# Tuning a minibinder against FliT

The starting design is an 87-residue helical minibinder, and its target is the flagellar protein FliT from Sulfoacidibacillus.

Target: MTAQRALELMAILEKITDEVIENLVSHQPQKLESLVIDQCRYLRELQSLQTESLDRERLNHLHQRVCTQQTLIAQAQQVTEFFLQRLNEGAMFQTLG

Starting binder: NLSIAEYWPEIEHNGVLPEELSEEERLRLKKYFLQMFRVIYIARLRQVSVDPSLSEEERARRMRRLRRKIERTEEEIEEVERRLREL

Predicted complex (target, then binder):
């Protein structure tokens, strides 16, 4: 019953992707790790099932949400790198002083 | 576990770190950002692992690089945790 499983996976992925986005926006990294691991597992399973029966519009919407997630990850990386550099520079000045 | 919620609104509001941080405050903020950095690289690793557009060779190469970044970040987190215990 691969068509039924593909529909289940779509629903799961829609929920998980929204949860990842919510935790990125709310700056809560403790939940993000398990969510992205589960997301990857379900995505891999969906890829193995061939998704011909899935609604094209629904797939496009999920794709757009994943693109939003990628944008938020890139933004979070940029912010994180900036502040880590500043925190390390502060430690360097304290050592010299 | 100290939540970053105490510090995050101040960082977003001011756009900069506070000028005077105690060593404990600095280390806790550093730990938070390192934990976020680690999770970001885990997310990128998982995305690469399922990306159908990558050849197996390119996927393996990117995954190796991302795993090394994760390992180095975990080492830095352990060092920060050690320093916090010494306070």
């Amino acid at each position: 019953m691969t068509a039924q499983r593909a529909l289940e996976l779509m629903a799961i992925l829609e929920k998980i992707t929204d949860e990842v986005i919510e935790n990125l926006v709310s700056h809560q990294p403790q939940k993000l790790e398990s969510l992205v691991i589960d997301q990857c597992r379900y995505l891999r399973e969906l890829q193995s099932l061939q998704t011909e029966s899935l609604d094209r519009e629904r797939l496009n919407h999920l794709h757009q949400r994943v693109c939003t997630q990628q944008t938020l990850i890139a933004q979070a990386q940029q912010v994180t790198e900036f502040f880590l550099q500043r925190l390390n520079e502060g430690a360097m000045f304290q050592t010299l002083g | 576990n100290l939540s970053i919620a105490e510090y995050w609104p101040e960082i977003e509001h001011n756009g900069v770190l506070p000028e005077e941080l105690s060593e404990e405050e600095r280390l806790r903020l550093k730990k938070y950002f390192l934990q976020m950095f680690r999770v970001i690289y885990i997310a990128r690793l998982r995305q690469v692992s399922v990306d159908p557009s990558l050849s197996e060779e390119e996927r393996a190469r990117r995954m190796r690089r991302l795993r090394r970044k994760i390992e180095r970040t975990e080492e830095e987190i352990e060092e920060v945790e050690r320093r916090l215990r010494e306070l």

The binder lays its second helix across the target, with Phe33 and Phe37 against the patch around target Thr80 and Leu84, and Val39 and Ala43 near target Leu32 and Val36. Its first helix reaches target His27 and Phe83.

Every structure and outcome here is computed, not measured. Each variant is compared with the parent sequence, the best design so far. Substitutions are always in the binder.

## 1. Lys30Leu and Gln35Lys

Lys30 hydrogen-bonds to target Asn88, while Gln35 grazes target Pro29. Would Lys30Leu with Gln35Lys improve the binder?

Probably not; it looks far worse. No reliable placement emerges. Leucine cannot make the side-chain hydrogen bond, which may matter, but either substitution could be responsible.

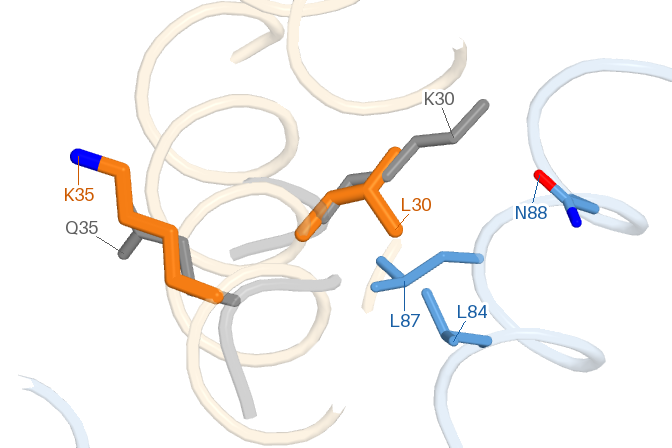
Lys30Leu and Gln35Lys overlaid on the parent's pose near target Leu84, Leu87 and Asn88, with old side chains gray, new ones orange and target residues blue. Throughout, dashed lines are the polar contacts of just the one model drawn; the text counts only contacts that most of the models share.

## 2. Val16Lys and Phe37Leu

Val16 brushes target Phe83, and Phe37 rests on target Thr80, Glu81 and Leu84. What would you expect from Val16Lys with Phe37Leu?

Expect stronger binding, probably, and this becomes the parent sequence. Leu37 rests on Thr80, while Lys16 has no lasting contact. Binder Trp8 gains target Phe83, as binder Leu17 leaves target Arg86 and Leu87. A smaller hydrophobic side chain may settle better at 37, though the pair shares the credit.

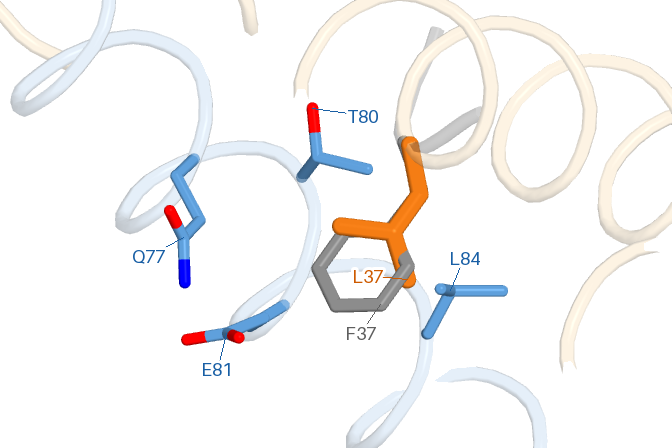
Phe37Leu beside target Gln77, Thr80, Glu81 and Leu84.

## 3. Ala43Val and Arg46Asp

Ala43 sits against target Val36, and Arg46 lies along target Val36, Ile37 and Cys40. Would Ala43Val with Arg46Asp be a gain or a loss?

A predicted loss. Val43 additionally reaches target Ile73, while Asp46 keeps only Cys40. Valine may crowd a tight spot, or aspartate may suit this nonpolar surface poorly.

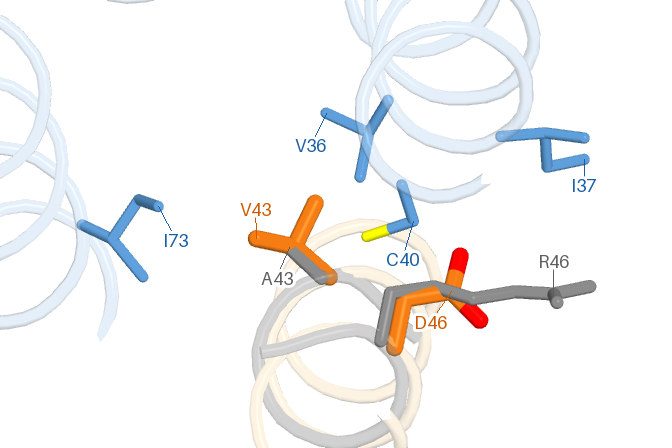
Ala43Val and Arg46Asp among target Val36, Ile37, Cys40 and Ile73.

## 4. Leu29Phe and Gln35Met

Leu29 leans on target Leu87, and Gln35 skims target Pro29. Is Leu29Phe with Gln35Met a favourable change?

It is predicted to be neutral, so the parent stays. Phe29 keeps Leu87, and Met35 only skims target Pro29 and Gln30, so neither appears to add useful packing.

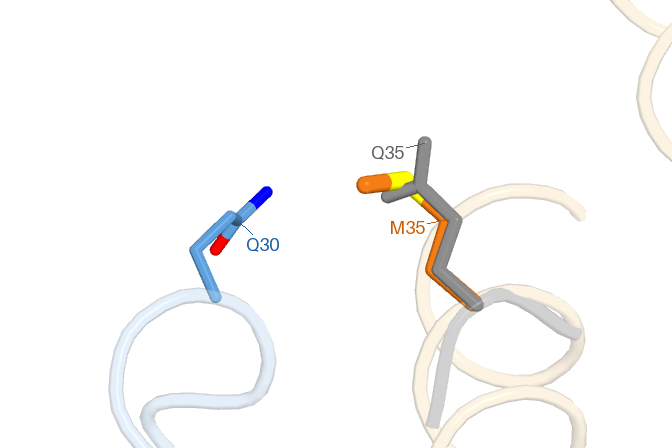
Gln35Met near target Gln30.

## 5. Leu2Ile, Glu10Lys, Ile40Arg and Ser49Asp

Leu2 touches target Val25, Ile40 nestles against target Ala76 and Gln77, Ser49 grazes target Cys40 and Arg44, and Glu10 has no regular partner. Would Leu2Ile, Glu10Lys, Ile40Arg and Ser49Asp together be preferred over the parent?

No, the parent is predicted to bind far better. The variant has no dependable docking position. A long, charged arginine in a close-packed site is a plausible but unproven cause.

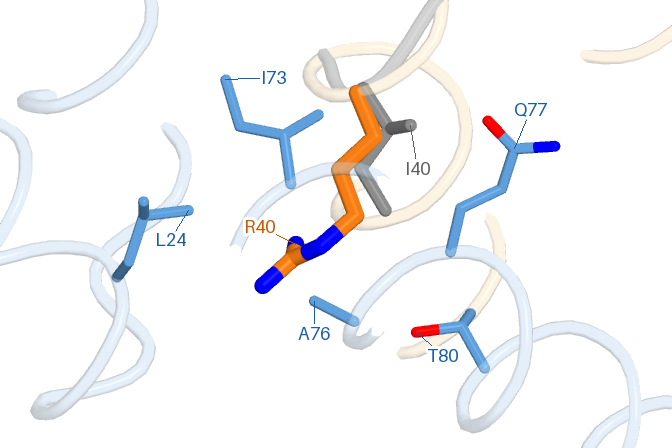
Ile40Arg among target Leu24, Ile73, Ala76, Gln77 and Thr80.

## 6. Leu2Val, Trp8Tyr, Leu34Asn and Tyr41Arg

Leu2, Trp8 and Leu34 contact target Val25, Phe83 and Leu84 respectively, while Tyr41 brushes target Gln77 and Glu81. Would Leu2Val, Trp8Tyr, Leu34Asn and Tyr41Arg make a better binder?

Probably not; this looks much worse. Val2 moves to target Val79, Tyr8 and Arg41 disengage, and polar Asn34 faces Leu84. Binder Arg44 also loses its bond to target Gln77. Weaker hydrophobic packing may let the binder shift.

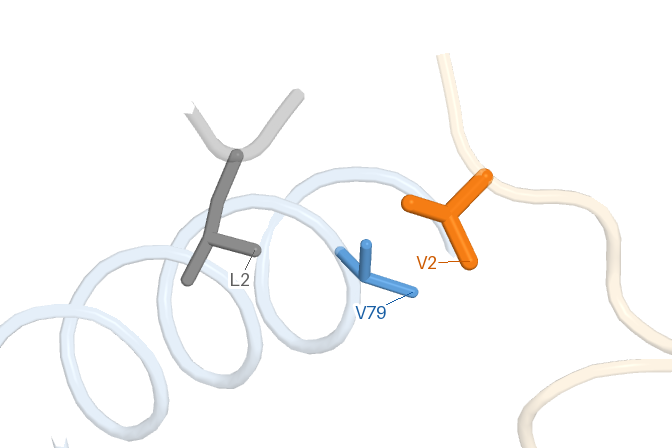
Leu2Val near target Val79, with the parent overlaid on the new pose.

## 7. Tyr7Phe and Arg44Lys

Tyr7 lies on target His27 and Val79. Binder Arg44 touches target Ile73 and hydrogen-bonds to target Gln77. What should Tyr7Phe with Arg44Lys do?

Expect roughly unchanged binding, so the parent remains. These contacts all survive, and Phe7 adds target Ala76. Keeping a ring at 7 and a long hydrogen-bond donor at 44 apparently suffices.

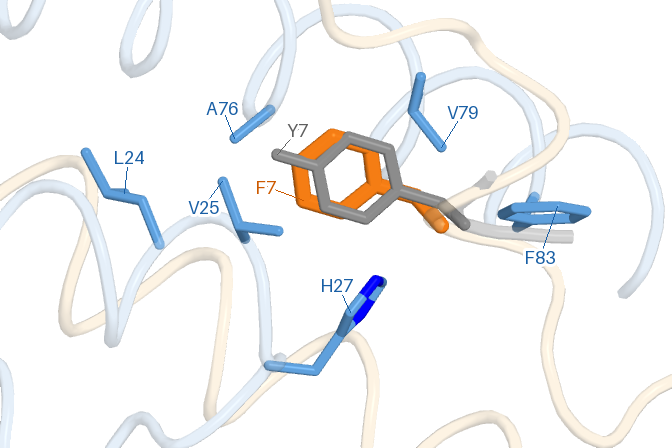
Tyr7Phe beside target His27, Ala76 and Val79.

## 8. Leu2Glu, Met36Val, Leu37Phe and Arg46Gln

Leu2 meets target Val25, Met36 target His27 and Pro29, Leu37 target Thr80, and Arg46 target Val36, Ile37 and Cys40. Are Leu2Glu, Met36Val, Leu37Phe and Arg46Gln a gain or a loss?

A large predicted loss. Glu2 relocates to target Ile21 and Leu72, forming a salt bridge with target Arg65. Val36 loses His27, Phe37 adds target Glu81, and Gln46 loses target Val36. The new bridge may reflect displacement more than a better fit.

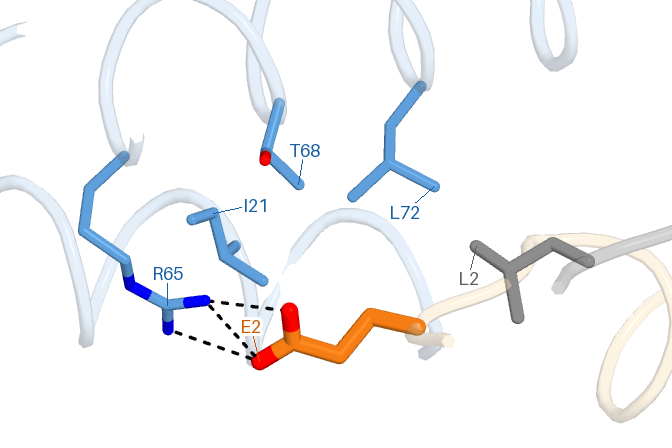
Leu2Glu near target Ile21, Arg65 and Leu72, with the parent overlaid on the new pose.

## 9. Pro9Ala, Glu20Gly, Arg46Gly and Glu75Arg

Arg46 covers target Val36, Ile37 and Cys40, while Pro9, Glu20 and Glu75 have no stable target partners. Is combining Pro9Ala, Glu20Gly, Arg46Gly and Glu75Arg favourable?

Yes, it is predicted to be, and this becomes the parent sequence. Gly46 merely grazes Cys40, and the others remain unengaged. Binder Glu12 bonds to target His27 and binder Leu17 regains target Arg86 and Leu87, though binder Trp8 leaves target Phe83. The substituted residues' contacts do not explain the gain; alanine might steady the first helix.

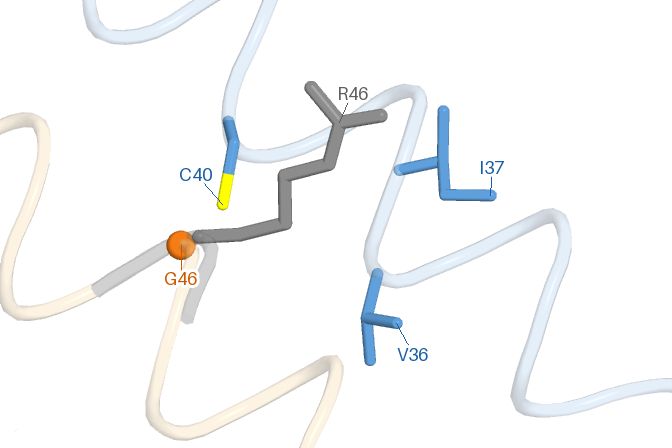
Arg46Gly beside target Val36, Ile37 and Cys40.

## 10. Leu37Ser and Ile42Glu

Leu37 now spans target Thr80 and Leu84, and Ile42 rests against target Glu33. Would Leu37Ser with Ile42Glu be preferred?

No, the parent is expected to bind much better. Ser37 hardly reaches its partners, and Glu42 touches target Ile37 but brings negative charge close to Glu33. Lost packing and repulsion probably both contribute.

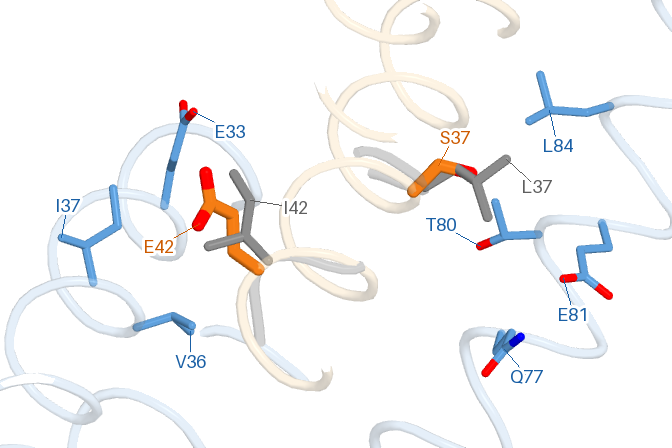
Leu37Ser and Ile42Glu with target Glu33, Ile37, Thr80 and Leu84.

## 11. Gln47Asp and Pro52Arg

Binder Gln47 hydrogen-bonds to target Gln70, and Pro52 brushes target Gln47. Would Gln47Asp with Pro52Arg improve things?

Probably not; it looks unchanged, and the parent stays. Asp47 touches Gln70 without the bond, while Arg52 bonds to the backbone of target Gln47. The changes may cancel, or both may matter little.

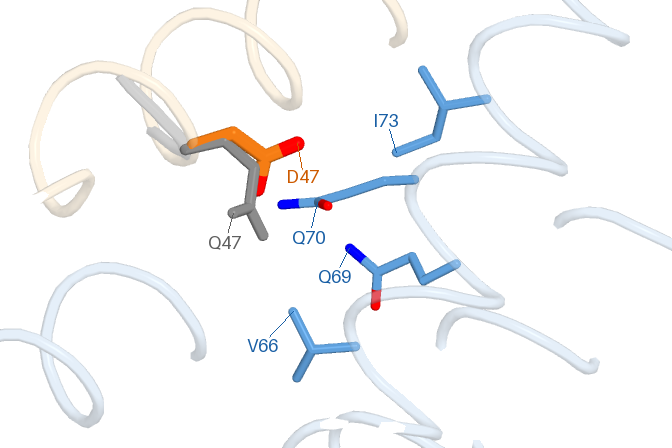
Gln47Asp near target Val66, Gln69, Gln70 and Ile73.

## 12. Leu21Met, Leu34His, Leu37Ala and Ser49Gly

Leu21 skims target Leu87 and Gln94, Leu34 and Leu37 share target Leu84, and Ser49 hydrogen-bonds to target Arg44. What would you expect from Leu21Met, Leu34His, Leu37Ala and Ser49Gly?

Much weaker binding is likely. Met21 still skims Leu87 and His34 keeps Leu84, but Gly49 loses its bond and Ala37 scarcely reaches target Thr80 or Leu84. Like serine, alanine may be too small here.

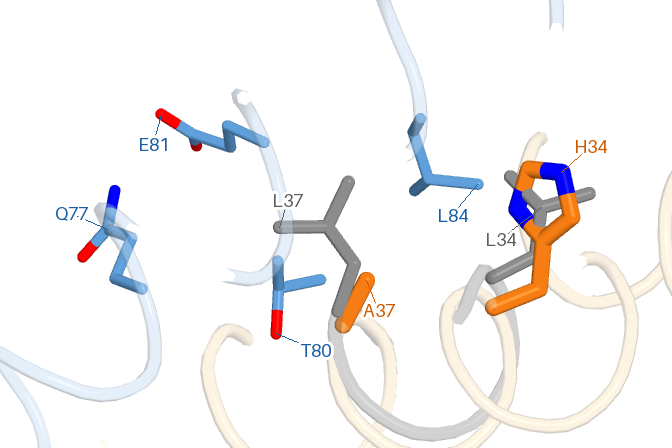
Leu34His and Leu37Ala near target Thr80, Glu81 and Leu84.

## 13. Pro52Arg and Arg72Glu

Pro52 lightly touches target Gln47, while Arg72 has no consistent partner. Is Pro52Arg with Arg72Glu a gain or a loss?

Neither, by prediction, so the parent is kept. Arg52 lies against target Gln47, and Glu72 stays unengaged. Both positions seem peripheral.

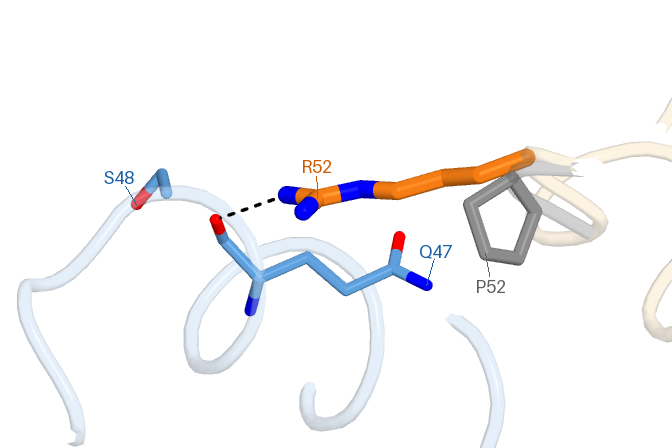
Pro52Arg beside target Gln47 and Ser48.

## 14. Arg26Glu and Arg44Glu

Arg26 grazes target Leu87, and binder Arg44 engages target Ile73 and Gln77. Is Arg26Glu with Arg44Glu favourable?

No, it is predicted to be unfavourable. Glu26 brushes target Met92 and Gln94, while Glu44 loses the hydrogen bond and most of the packing. Since lysine was tolerated, 44 may need a long donor, though Glu26 could contribute.

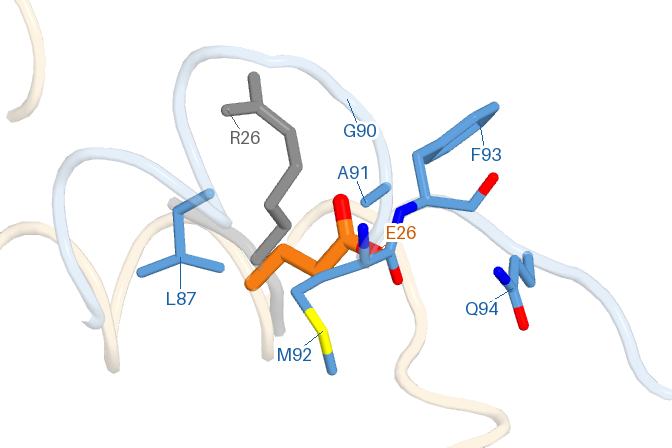
Arg26Glu near target Leu87, Met92 and Gln94.

## 15. Met36Lys and Tyr41Thr

Met36 lies against target His27 and Pro29, and Tyr41 hydrogen-bonds to target Glu81. Would Met36Lys with Tyr41Thr be preferred?

No, the parent is predicted to bind better. Lys36 only skims target Pro29 and Thr80, and Thr41 loses contact. A new salt bridge from binder Lys69 to Glu81 apparently cannot offset the lost packing and bond.

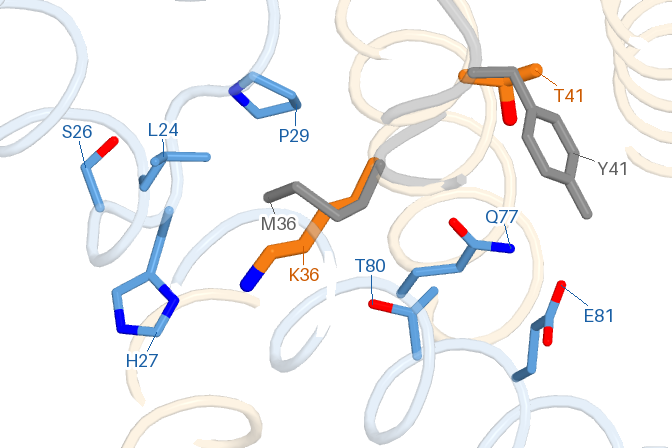
Met36Lys and Tyr41Thr near target His27, Pro29, Thr80 and Glu81.

## 16. Trp8Asn and Ile42Phe

Trp8 rests on target His27, and Ile42 on target Glu33. Would Trp8Asn with Ile42Phe make the binder better?

Probably not; it looks worse. Asn8 loses contact, while Phe42 extends to target Val36 and Ile37. Losing tryptophan's broad surface may outweigh that packing, or phenylalanine may itself fit poorly.

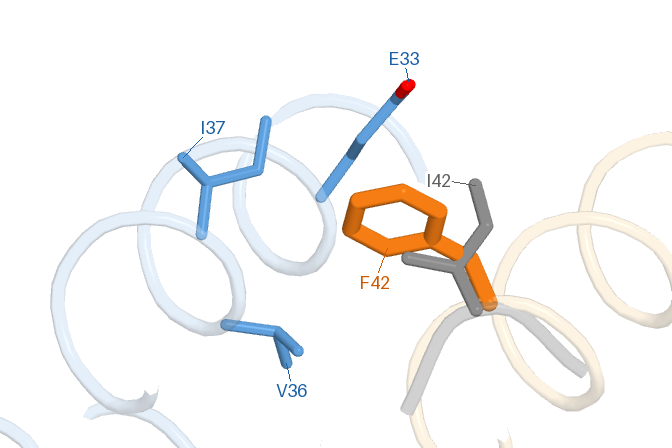
Ile42Phe against target Glu33, Val36 and Ile37.

## What the predictions favor

The best design is variant 9, carrying Pro9Ala, Val16Lys, Glu20Gly, Phe37Leu, Arg46Gly and Glu75Arg. It is predicted to bind far better than the start, with a confidently modelled interface.

Final binder: NLSIAEYWAEIEHNGKLPEGLSEEERLRLKKYFLQMLRVIYIARLGQVSVDPSLSEEERARRMRRLRRKIERTEREIEEVERRLREL

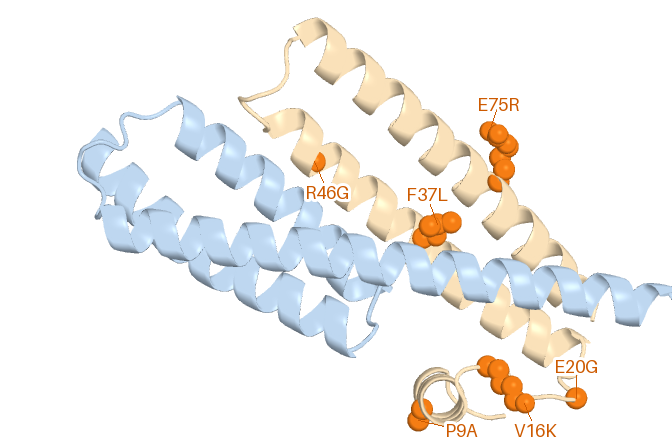
The final complex, with the target pale blue, the binder pale orange and side chains that differ from the start as orange spheres.

Because substitutions came in groups, preferences at single positions are inferences. The predictions favor a hydrophobic second-helix face: binder Phe33, Leu34 and medium-sized Leu37 around target Thr80 and Leu84, Met36 and Val39 on target Pro29, Ile40 on target Ala76, and small Ala43 on target Val36. Binder Trp8 supplies a broad ring against target His27.

Around this face, they favor donors at binder 30, 41 and 44 for target Asn88, Glu81 and Gln77, with arginine or lysine at 44. Binder Arg38 pairs with target Glu33, and position 46 needs no long side chain.

They disfavor tiny residues at binder 37, polar or charged replacements at 34, 36 and 40, and an acid beside target Glu33. Extra contacts at the margins bring no predicted gain by themselves.